# Reshaping a helical minibinder against an antitoxin

A phenylalanine sat on a helix of the target, an antitoxin, offering its ring at a site where leucine, alanine and isoleucine side chains lay alongside two glutamates.

Target sequence: MQVTSVSDARAGLSRIIGSFRDGSDEPVIIGSHRRPQAVLLPYDRFLALTEAGPAKIGLDRLRAQRALIERLAALSHLGDVQVYGSIARGDQTELSDVDLLVTPQTDATLFDVAQFEIDMEALLGVPVSVVSAAALNPEHDATILREAVRL

Starting minibinder, 67 residues: RTAFERKSAEFNRLYEAAKSPERPSALRKGMKILIKALHEAQDRGTDELPESILREAEAIVEEYRGQ

Co-folded model of the target and the binder:
């Protein structure tokens, strides 16, 4: 899956705005070579994001941004985004990191995991740790697998 | 081949070779440093990485291999 090029976004702008008017919440991510540079959002989604305070990141806030988060993951060849750690348990603080578990798709590399981690840190404004399900040891990481919840 | 391409390929190779029960967080951190530096350079219109970034990436590889 690729970002939308500037040319394609320009050519499709009216269609994209029409889809938002028709109720689509799917963000359109614009950029090149798997580098997101801009995003088109429905305006009411933008207003909802600006109403969020600088409070701690919780599961409800992550779920409110699910469509964007899943889109960013897909751009990095990652899927099945789950949350674990303090946020999944509901005991997060303002100092808590955001812990994410992802499933690599075919051809996902370390670059993809690192890129997604960067994207999420930019989105959320707090440290994010992304681990791949393929890198887990079931004997040592069973707690992560048990507590992880879907967005 | 650019310095970014060479160093990122090195991190990918080390990550793939580390098929072990432990998670190689140091390699992920090193890759993040390279990606961020590339994006900052591209914002300035170049693909050239600062020498300090290349030294930091090399230090991470050396520490990882010495374990």
């Amino acid at each position: 899956m690729q970002v939308t090029s500037v040319s394609d976004a320009r050519a499709g702008l009216s269609r994209i705005i029409g889809s938002f008017r028709d109720g689509s919440d799917e963000p359109v991510i614009i950029g090149s070579h798997r580098r997101p540079q801009a995003v088109l959002l429905p305006y009411d989604r933008f207003l909802a994001l600006t109403e969020a305070g600088p409070a701690k990141i919780g599961l409800d806030r992550l779920r409110a941004q699910r469509a964007l988060i899943e889109r960013l993951a897909a751009l990095s060849h990652l899927g099945d985004v789950q949350v674990y750690g303090s946020i999944a348990r509901g005991d997060q603080t303002e100092l808590s990191d955001v812990d994410l578990l992802v499933t690599p798709q075919t051809d996902a590399t370390l670059f993809d995991v690192a890129q997604f981690e960067i994207d999420m840190e930019a989105l959320l404004g707090v440290p994010v740790s992304v681990v791949s399900a393929a890198a887990l040891n079931p004997e040592h990481d069973a707690t992560i697998l048990r507590e992880a919840v879907r967005l | 081949r650019t310095a970014f391409e060479r160093k990122s390929a090195e991190f990918n190779r080390l990550y793939e070779a580390a098929k072990s029960p432990e998670r190689p967080s140091a390699l992920r951190k090193g890759m993040k440093i390279l990606i961020k530096a590339l994006h900052e350079a591209q914002d300035r219109g170049t693909d050239e990485l600062p020498e300090s970034i290349l030294r930091e990436a090399e230090a991470i590889v050396e520490e990882y291999r010495g374990q």

All structures and effects on binding described here were computed, not measured.

At the start, the binder's second helix laid Met31 and Ile35 against target Phe111 and its neighbours. Binder Arg28 paired with target Glu117, binder Lys32 with Glu117 and Glu121, and binder Asp43 with target Arg35. From the binder's first helix, Phe4 met target Phe111 and Tyr15 met Leu110.

## Round 1: L27F/K36E/Q42N

These swaps were predicted to be severely damaging. Binder Lys36 had rested on target Ile118, while Leu27 and Gln42 had only grazed target Leu110 and Arg35. The variant could not be placed reliably, so its contacts were unknown. A new carboxylate near the target's glutamates may have been repelled, but no swap was isolated.

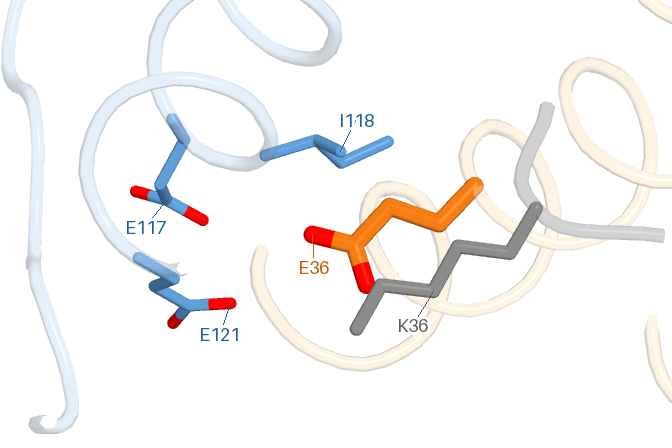
K36E laid onto the earlier pose near target Glu117, Ile118 and Glu121, with the old side chain gray, the new one orange and target residues blue. Only one of the repeated predictions is pictured each time, with dashes for its possible hydrogen bonds; some don't hold up in repeat predictions, and the text doesn't count them.

## Round 2: K32R/I35K

By the model, this pair was far less likely to bind, and no dependable complex emerged. Arginine preserved the charge of binder Lys32. Binder Ile35, however, had nestled among target Phe111, Ala114, Gln115 and Ile118, so putting a charge into that largely nonpolar patch seemed the likelier problem.

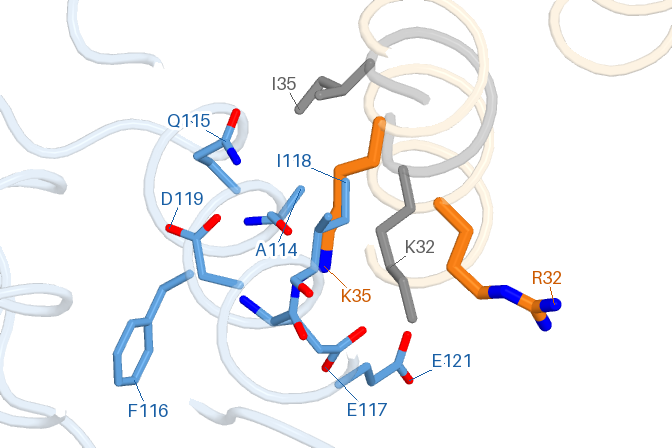
I35K and K32R laid onto the earlier pose beside target Ala114, Gln115, Glu117, Ile118 and Glu121.

## Round 3: K32H/Q42E

The two swaps were predicted to impair binding. Binder His32 touched only target Ile118, giving up the lysine's contact with Ala114 and both its salt bridges. Binder Glu42 gained a salt bridge to target Arg35, which apparently did not compensate.

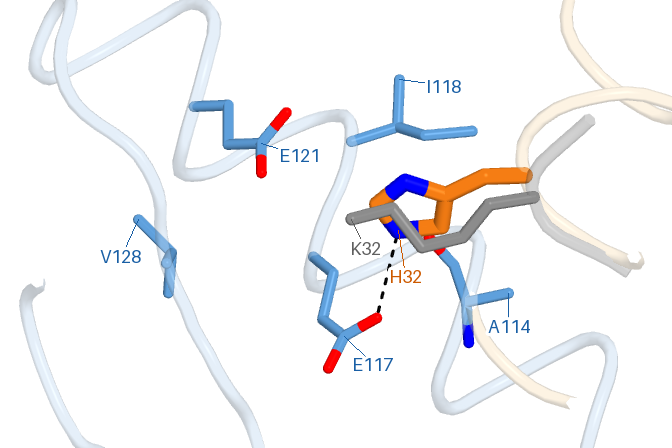
K32H with target Ala114, Glu117, Ile118 and Glu121.

## Round 4: S25E/R28K/K32V

This combination was predicted to be advantageous and became the working design. Binder Lys28 kept the arginine's packing on target Leu110 and Val113 and its salt bridge to Glu117, adding a hydrogen bond to the Val130 backbone. Binder Val32 surrendered two salt bridges but still covered target Ala114 and Ile118, a natural fit for a small hydrophobe. Binder Glu25 just reached target Ser129. The credit belonged to the three together.

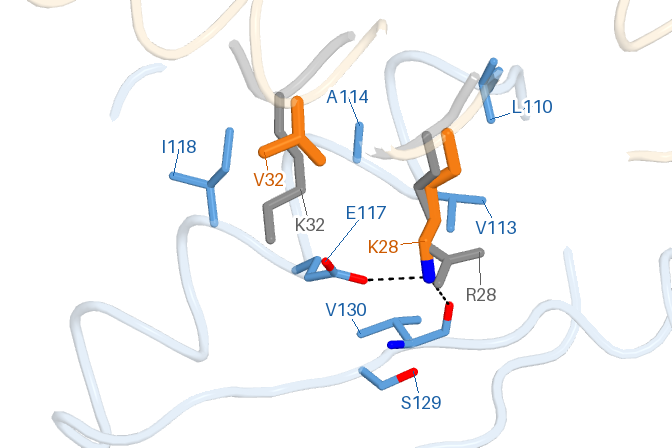
R28K and K32V with target Leu110, Val113, Ala114, Glu117, Ile118 and Val130.

## Round 5: P24R/R44K

Binding was predicted to improve, and both swaps were carried forward. Binder Pro24 had made no lasting contact, whereas the long arginine lay against target Ala135 and hydrogen-bonded to its backbone. Binder position 44 stayed off the interface, making Arg24 the more plausible contributor. A hydrogen bond from binder Asn12 to the target Phe111 backbone was lost along the way.

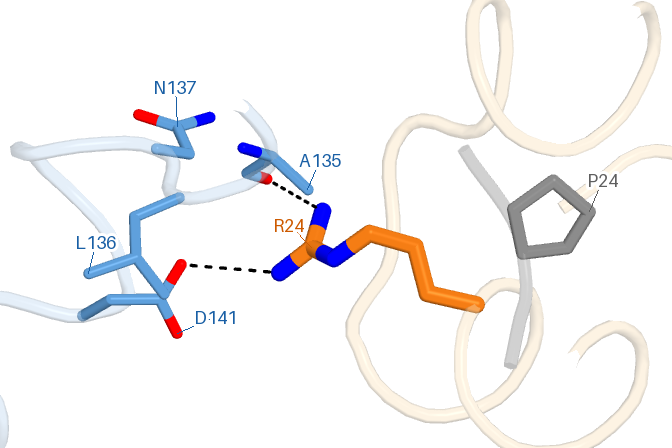
P24R with target Ala135, Leu136, Asn137 and Asp141.

## Round 6: R24K/K28Y

The prediction for this pair was heavily impaired binding. Binder Lys24 let go of target Ala135. Binder Tyr28 packed broadly on the target helix and hydrogen-bonded to Glu117, but lacked the lysine's salt bridge and its bond to the Val130 backbone. Binder Asn12 regained its bond to target Phe111. Aromatic packing seemed a poor substitute for a well-placed positive charge.

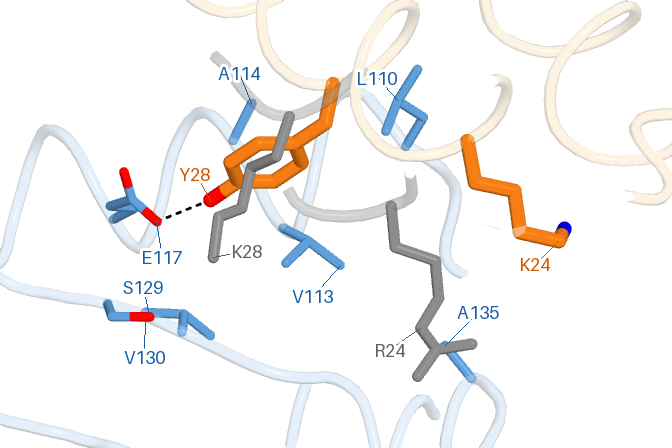
K28Y and R24K with target Leu110, Glu117, Val130 and Ala135.

## Round 7: N12Q/I35V

These swaps were predicted to be tolerated, without gain, and were not kept. The shorter binder Val35 held target Phe111 and Ile118 but lost Ala114 and Gln115. Binder Gln12 retained contact with target Thr109 and a bond to the Leu110 backbone. New hydrogen bonds, from binder Lys28 to target Ser129 and binder His39 to target Gln115, may have offset the thinner packing.

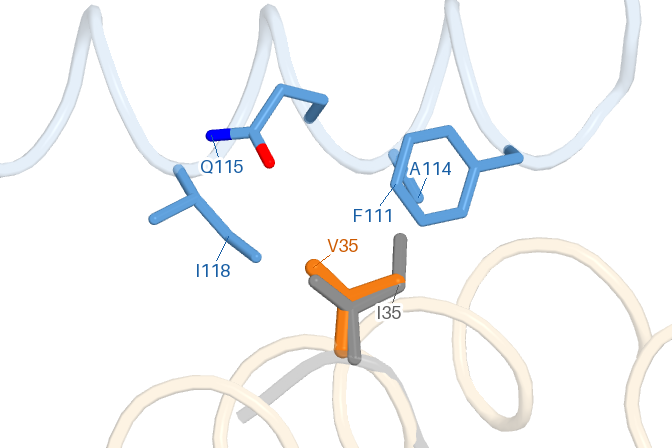
I35V with target Phe111, Ala114, Gln115 and Ile118.

## Round 8: R24K/Q42N

The model made this variant about as likely to bind as the working design, which stayed in place. Binder Lys24 touched target Ala135 without the backbone hydrogen bond. Binder Asn42 lost a marginal contact with target Arg35, while the backbone of binder His39 gained a bond to it. Tolerance of R24K here pointed to K28Y as the main liability in round 6.

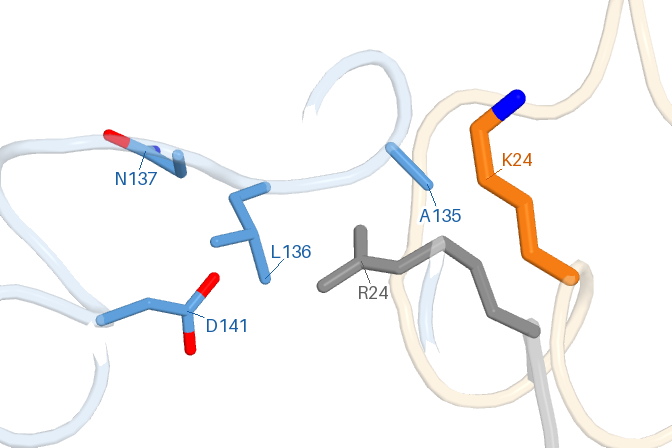
R24K with target Ala135, Leu136, Asn137 and Asp141.

## Round 9: Y15F/I35W

Together these were predicted to be highly damaging, leaving no trustworthy binding mode. Binder Tyr15, which had leaned on target Leu110, lost only its hydroxyl. Tryptophan at binder position 35 was the more drastic change, and its indole may have been too bulky for the space between target Phe111 and Ile118.

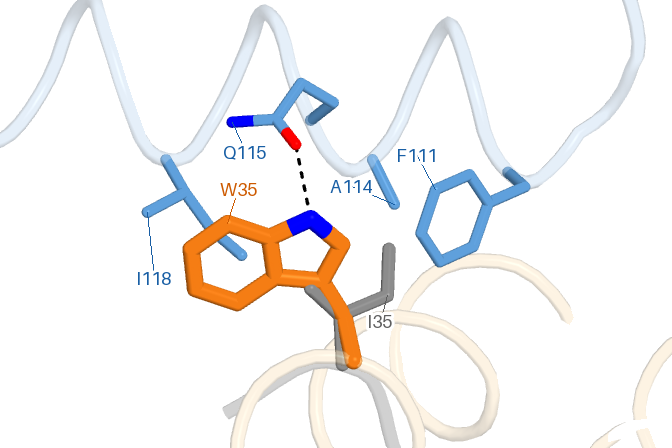
I35W with target Phe111, Ala114, Gln115 and Ile118.

## Round 10: L27I/I33R

This variant was more likely to bind, by the model, and became the working design. The swapped residues' own contacts did not explain why: binder Ile27 only brushed target Leu110, as leucine had, and position 33 stayed out of contact. Elsewhere, binder Tyr15 gained a hydrogen bond to the target Ser132 backbone, binder Pro21 met target His140, and binder Arg24 met target Val131. The helices may have settled a little differently.

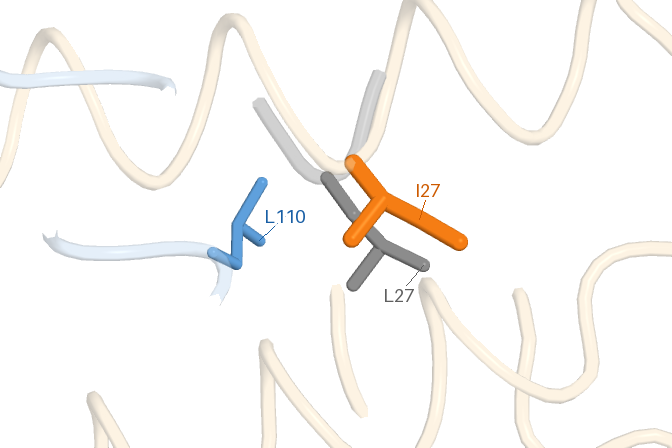
L27I with target Leu110.

## Round 11: K28H/K36M

Predicted binding was impaired by this pair. Binder Met36 rested on target Ile118 much as lysine had. Binder His28, shorter and mostly neutral, hydrogen-bonded to target Glu117 but lost the salt bridge and the bonds to Ser129 and Val130. Binder Tyr15, Glu25 and Lys29 also lost polar contacts, suggesting that Lys28 helped hold a wider network together.

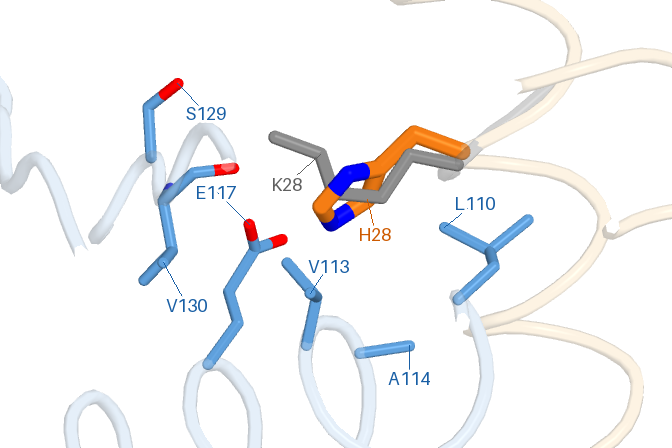
K28H with target Leu110, Glu117, Ser129 and Val130.

## Round 12: L14F/V32K

These swaps were predicted to be damaging. Binder position 14 stayed clear of the target, while Lys32 recovered its salt bridges to target Glu117 and Glu121. In exchange, binder Lys29 lost its bridge to Glu117, binder Lys28 lost its bond to target Ser129, and binder Glu25 came close to the like-charged Glu117. The restored lysine may have competed for a glutamate that already had partners.

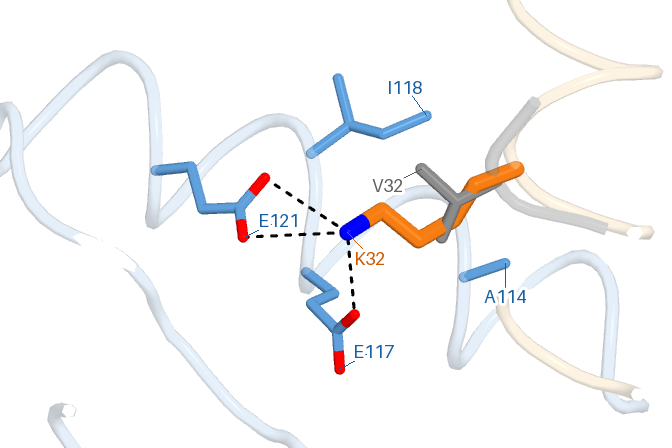
V32K with target Ala114, Glu117, Ile118 and Glu121.

## Round 13: Y15L/I35Y/D43Q

The model found this trio much less likely to bind and could not position it convincingly. The swaps removed the ring of binder Tyr15, which had met target Leu110, Ser132 and Ala135, and the charge of binder Asp43, which had paired with target Arg35. They also put an aromatic at binder position 35, as in round 9. Any of these could have contributed.

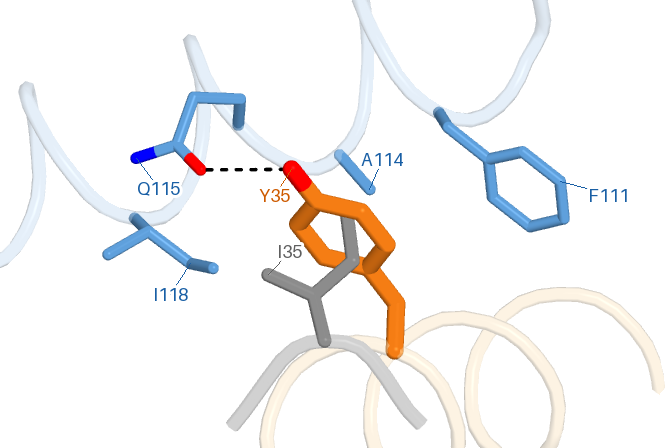
I35Y with target Phe111, Ala114, Gln115 and Ile118.

## Round 14: R24F/E25H/H39Q

This set was predicted to impair binding greatly. Binder Phe24 touched target Ala135 but could supply neither the arginine's hydrogen bond to that backbone nor the salt bridge it had by then formed with Asp141. Binder His25 lost the bond to target Ser129, while Gln39 stayed against target Arg35. Binder Asn12 and Tyr15 shed contacts too, so the disturbance apparently spread to the first helix.

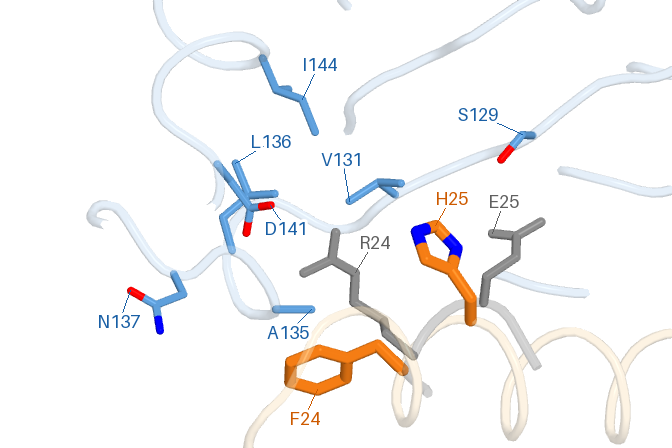
R24F and E25H with target Ser129, Val131, Ala135 and Asp141.

## Round 15: S8Y/Y15W/K28Y

The three aromatics were predicted to be strongly damaging. Binder Tyr8 gained packing on target Phe111, but Trp15 kept only target Leu110, and binder Asn12 lost its hold on target Thr109 and Leu110. Binder Tyr28 again lacked the salt bridge to target Glu117 and the bonds to the strand. Added bulk seemed unable to replace those polar contacts.

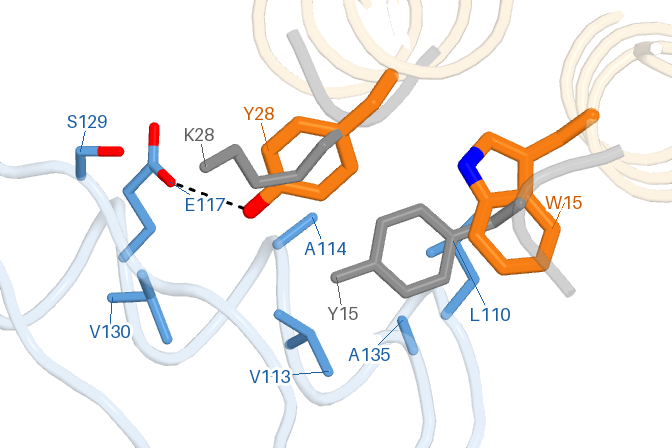
K28Y and Y15W with target Leu110, Glu117, Ser129, Val130 and Ala135.

## Round 16: I35L/S52D

Both swaps were tolerated in the prediction, and the working design was left unchanged. Binder Leu35 reached the same target residues as isoleucine, consistent with a patch that accepted aliphatic side chains of similar size. Asp52, on the binder's third helix, made no lasting contact, and binder His39 gained a hydrogen bond to target Gln115.

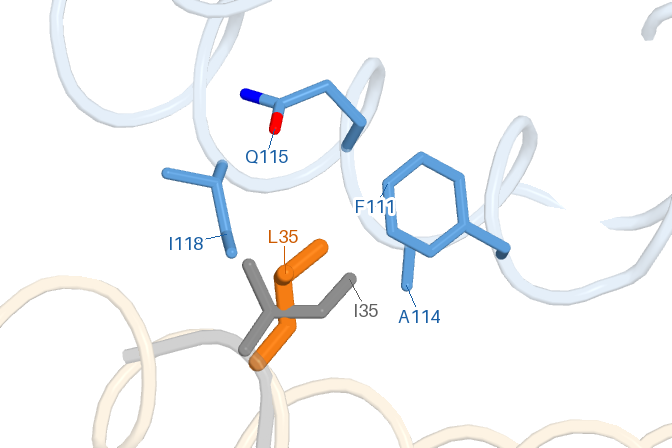
I35L with target Phe111, Ala114, Gln115 and Ile118.

## Round 17: A9K/R24A/E25D

By the model, these changes made binding less likely. Binder Ala24 lost the arginine's contacts with target Val131, Ala135 and Asp141, and binder Asp25 skimmed target Ser129 without hydrogen-bonding. Binder Lys9 stayed off the interface, while Tyr15, Pro21 and Lys29 each lost a contact. The shortened side chains probably lacked the necessary reach.

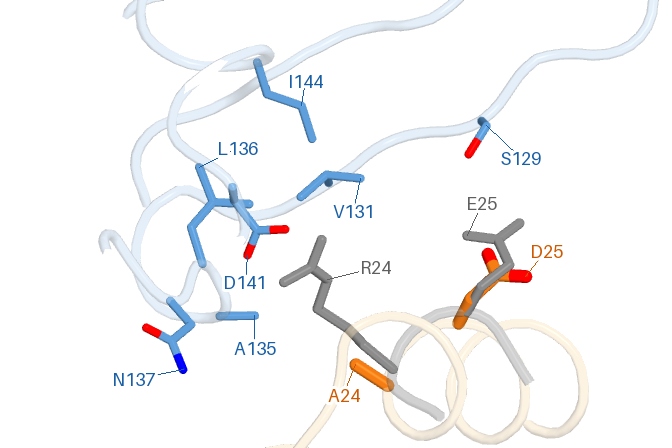
R24A and E25D with target Ser129, Val131, Ala135 and Asp141.

## Round 18: M31Q/H39Y

This pair was predicted to be neutral and was not adopted. Binder Gln31 lay on target Leu110, Phe111 and Ala114 as methionine had, perhaps because the two are similar in length and flexibility. Binder Tyr39 stayed on target Arg35 and added packing and a hydrogen bond to Gln115, which binder Ile35 no longer touched. Gains and losses may have cancelled.

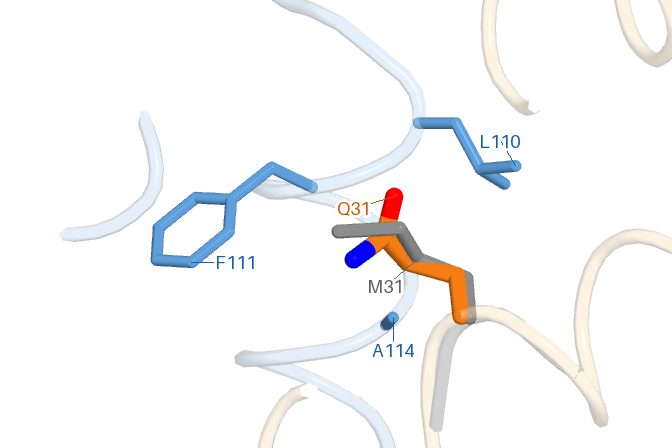
M31Q with target Leu110, Phe111 and Ala114.

## The resulting design: P24R/S25E/L27I/R28K/K32V/I33R/R44K

The best design was that of round 10, which also carried the swaps of rounds 4 and 5. It was predicted to be far more likely to bind than the start, with a confidently modelled interface.

Final sequence: RTAFERKSAEFNRLYEAAKSPERREAIKKGMVRLIKALHEAQDKGTDELPESILREAEAIVEEYRGQ

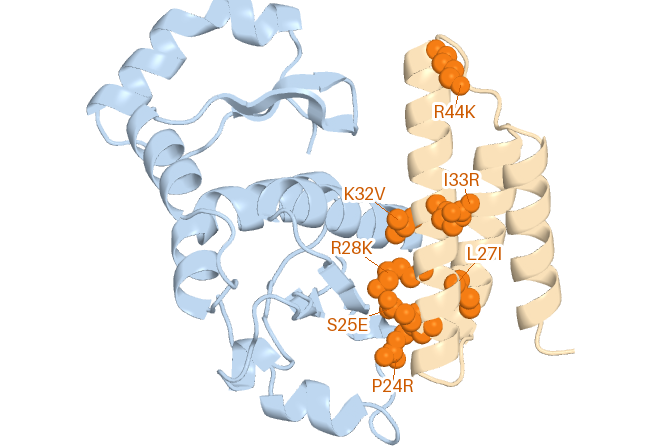
The whole final complex, with the target pale blue, the binder pale orange and the side chains that differ from the start as orange spheres.

## What this target wants from a binder

The predictions favored compact packing over target Leu110, Phe111, Ala114 and Ile118. Binder position 35 suited isoleucine, leucine or valine, position 32 suited valine, and position 31 accepted methionine or glutamine.

Around that core, they favored polar side chains with enough reach. Binder Lys28 linked target Glu117 to Ser129 and Val130, supported by binder Glu25 and Lys29. Binder Arg24 engaged target Ala135 and Asp141, with lysine tolerated there in one pairing. Binder Asn12 and Tyr15 bonded to the target backbone, and binder Asp43 paired with target Arg35.

The predictions disfavored binders with lysine or an aromatic at position 35, tyrosine or histidine at 28, phenylalanine or alanine at 24, or lysine restored at 32. Because swaps always came in groups, these preferences remained inferences, best supported at positions 28 and 35, where the pattern recurred.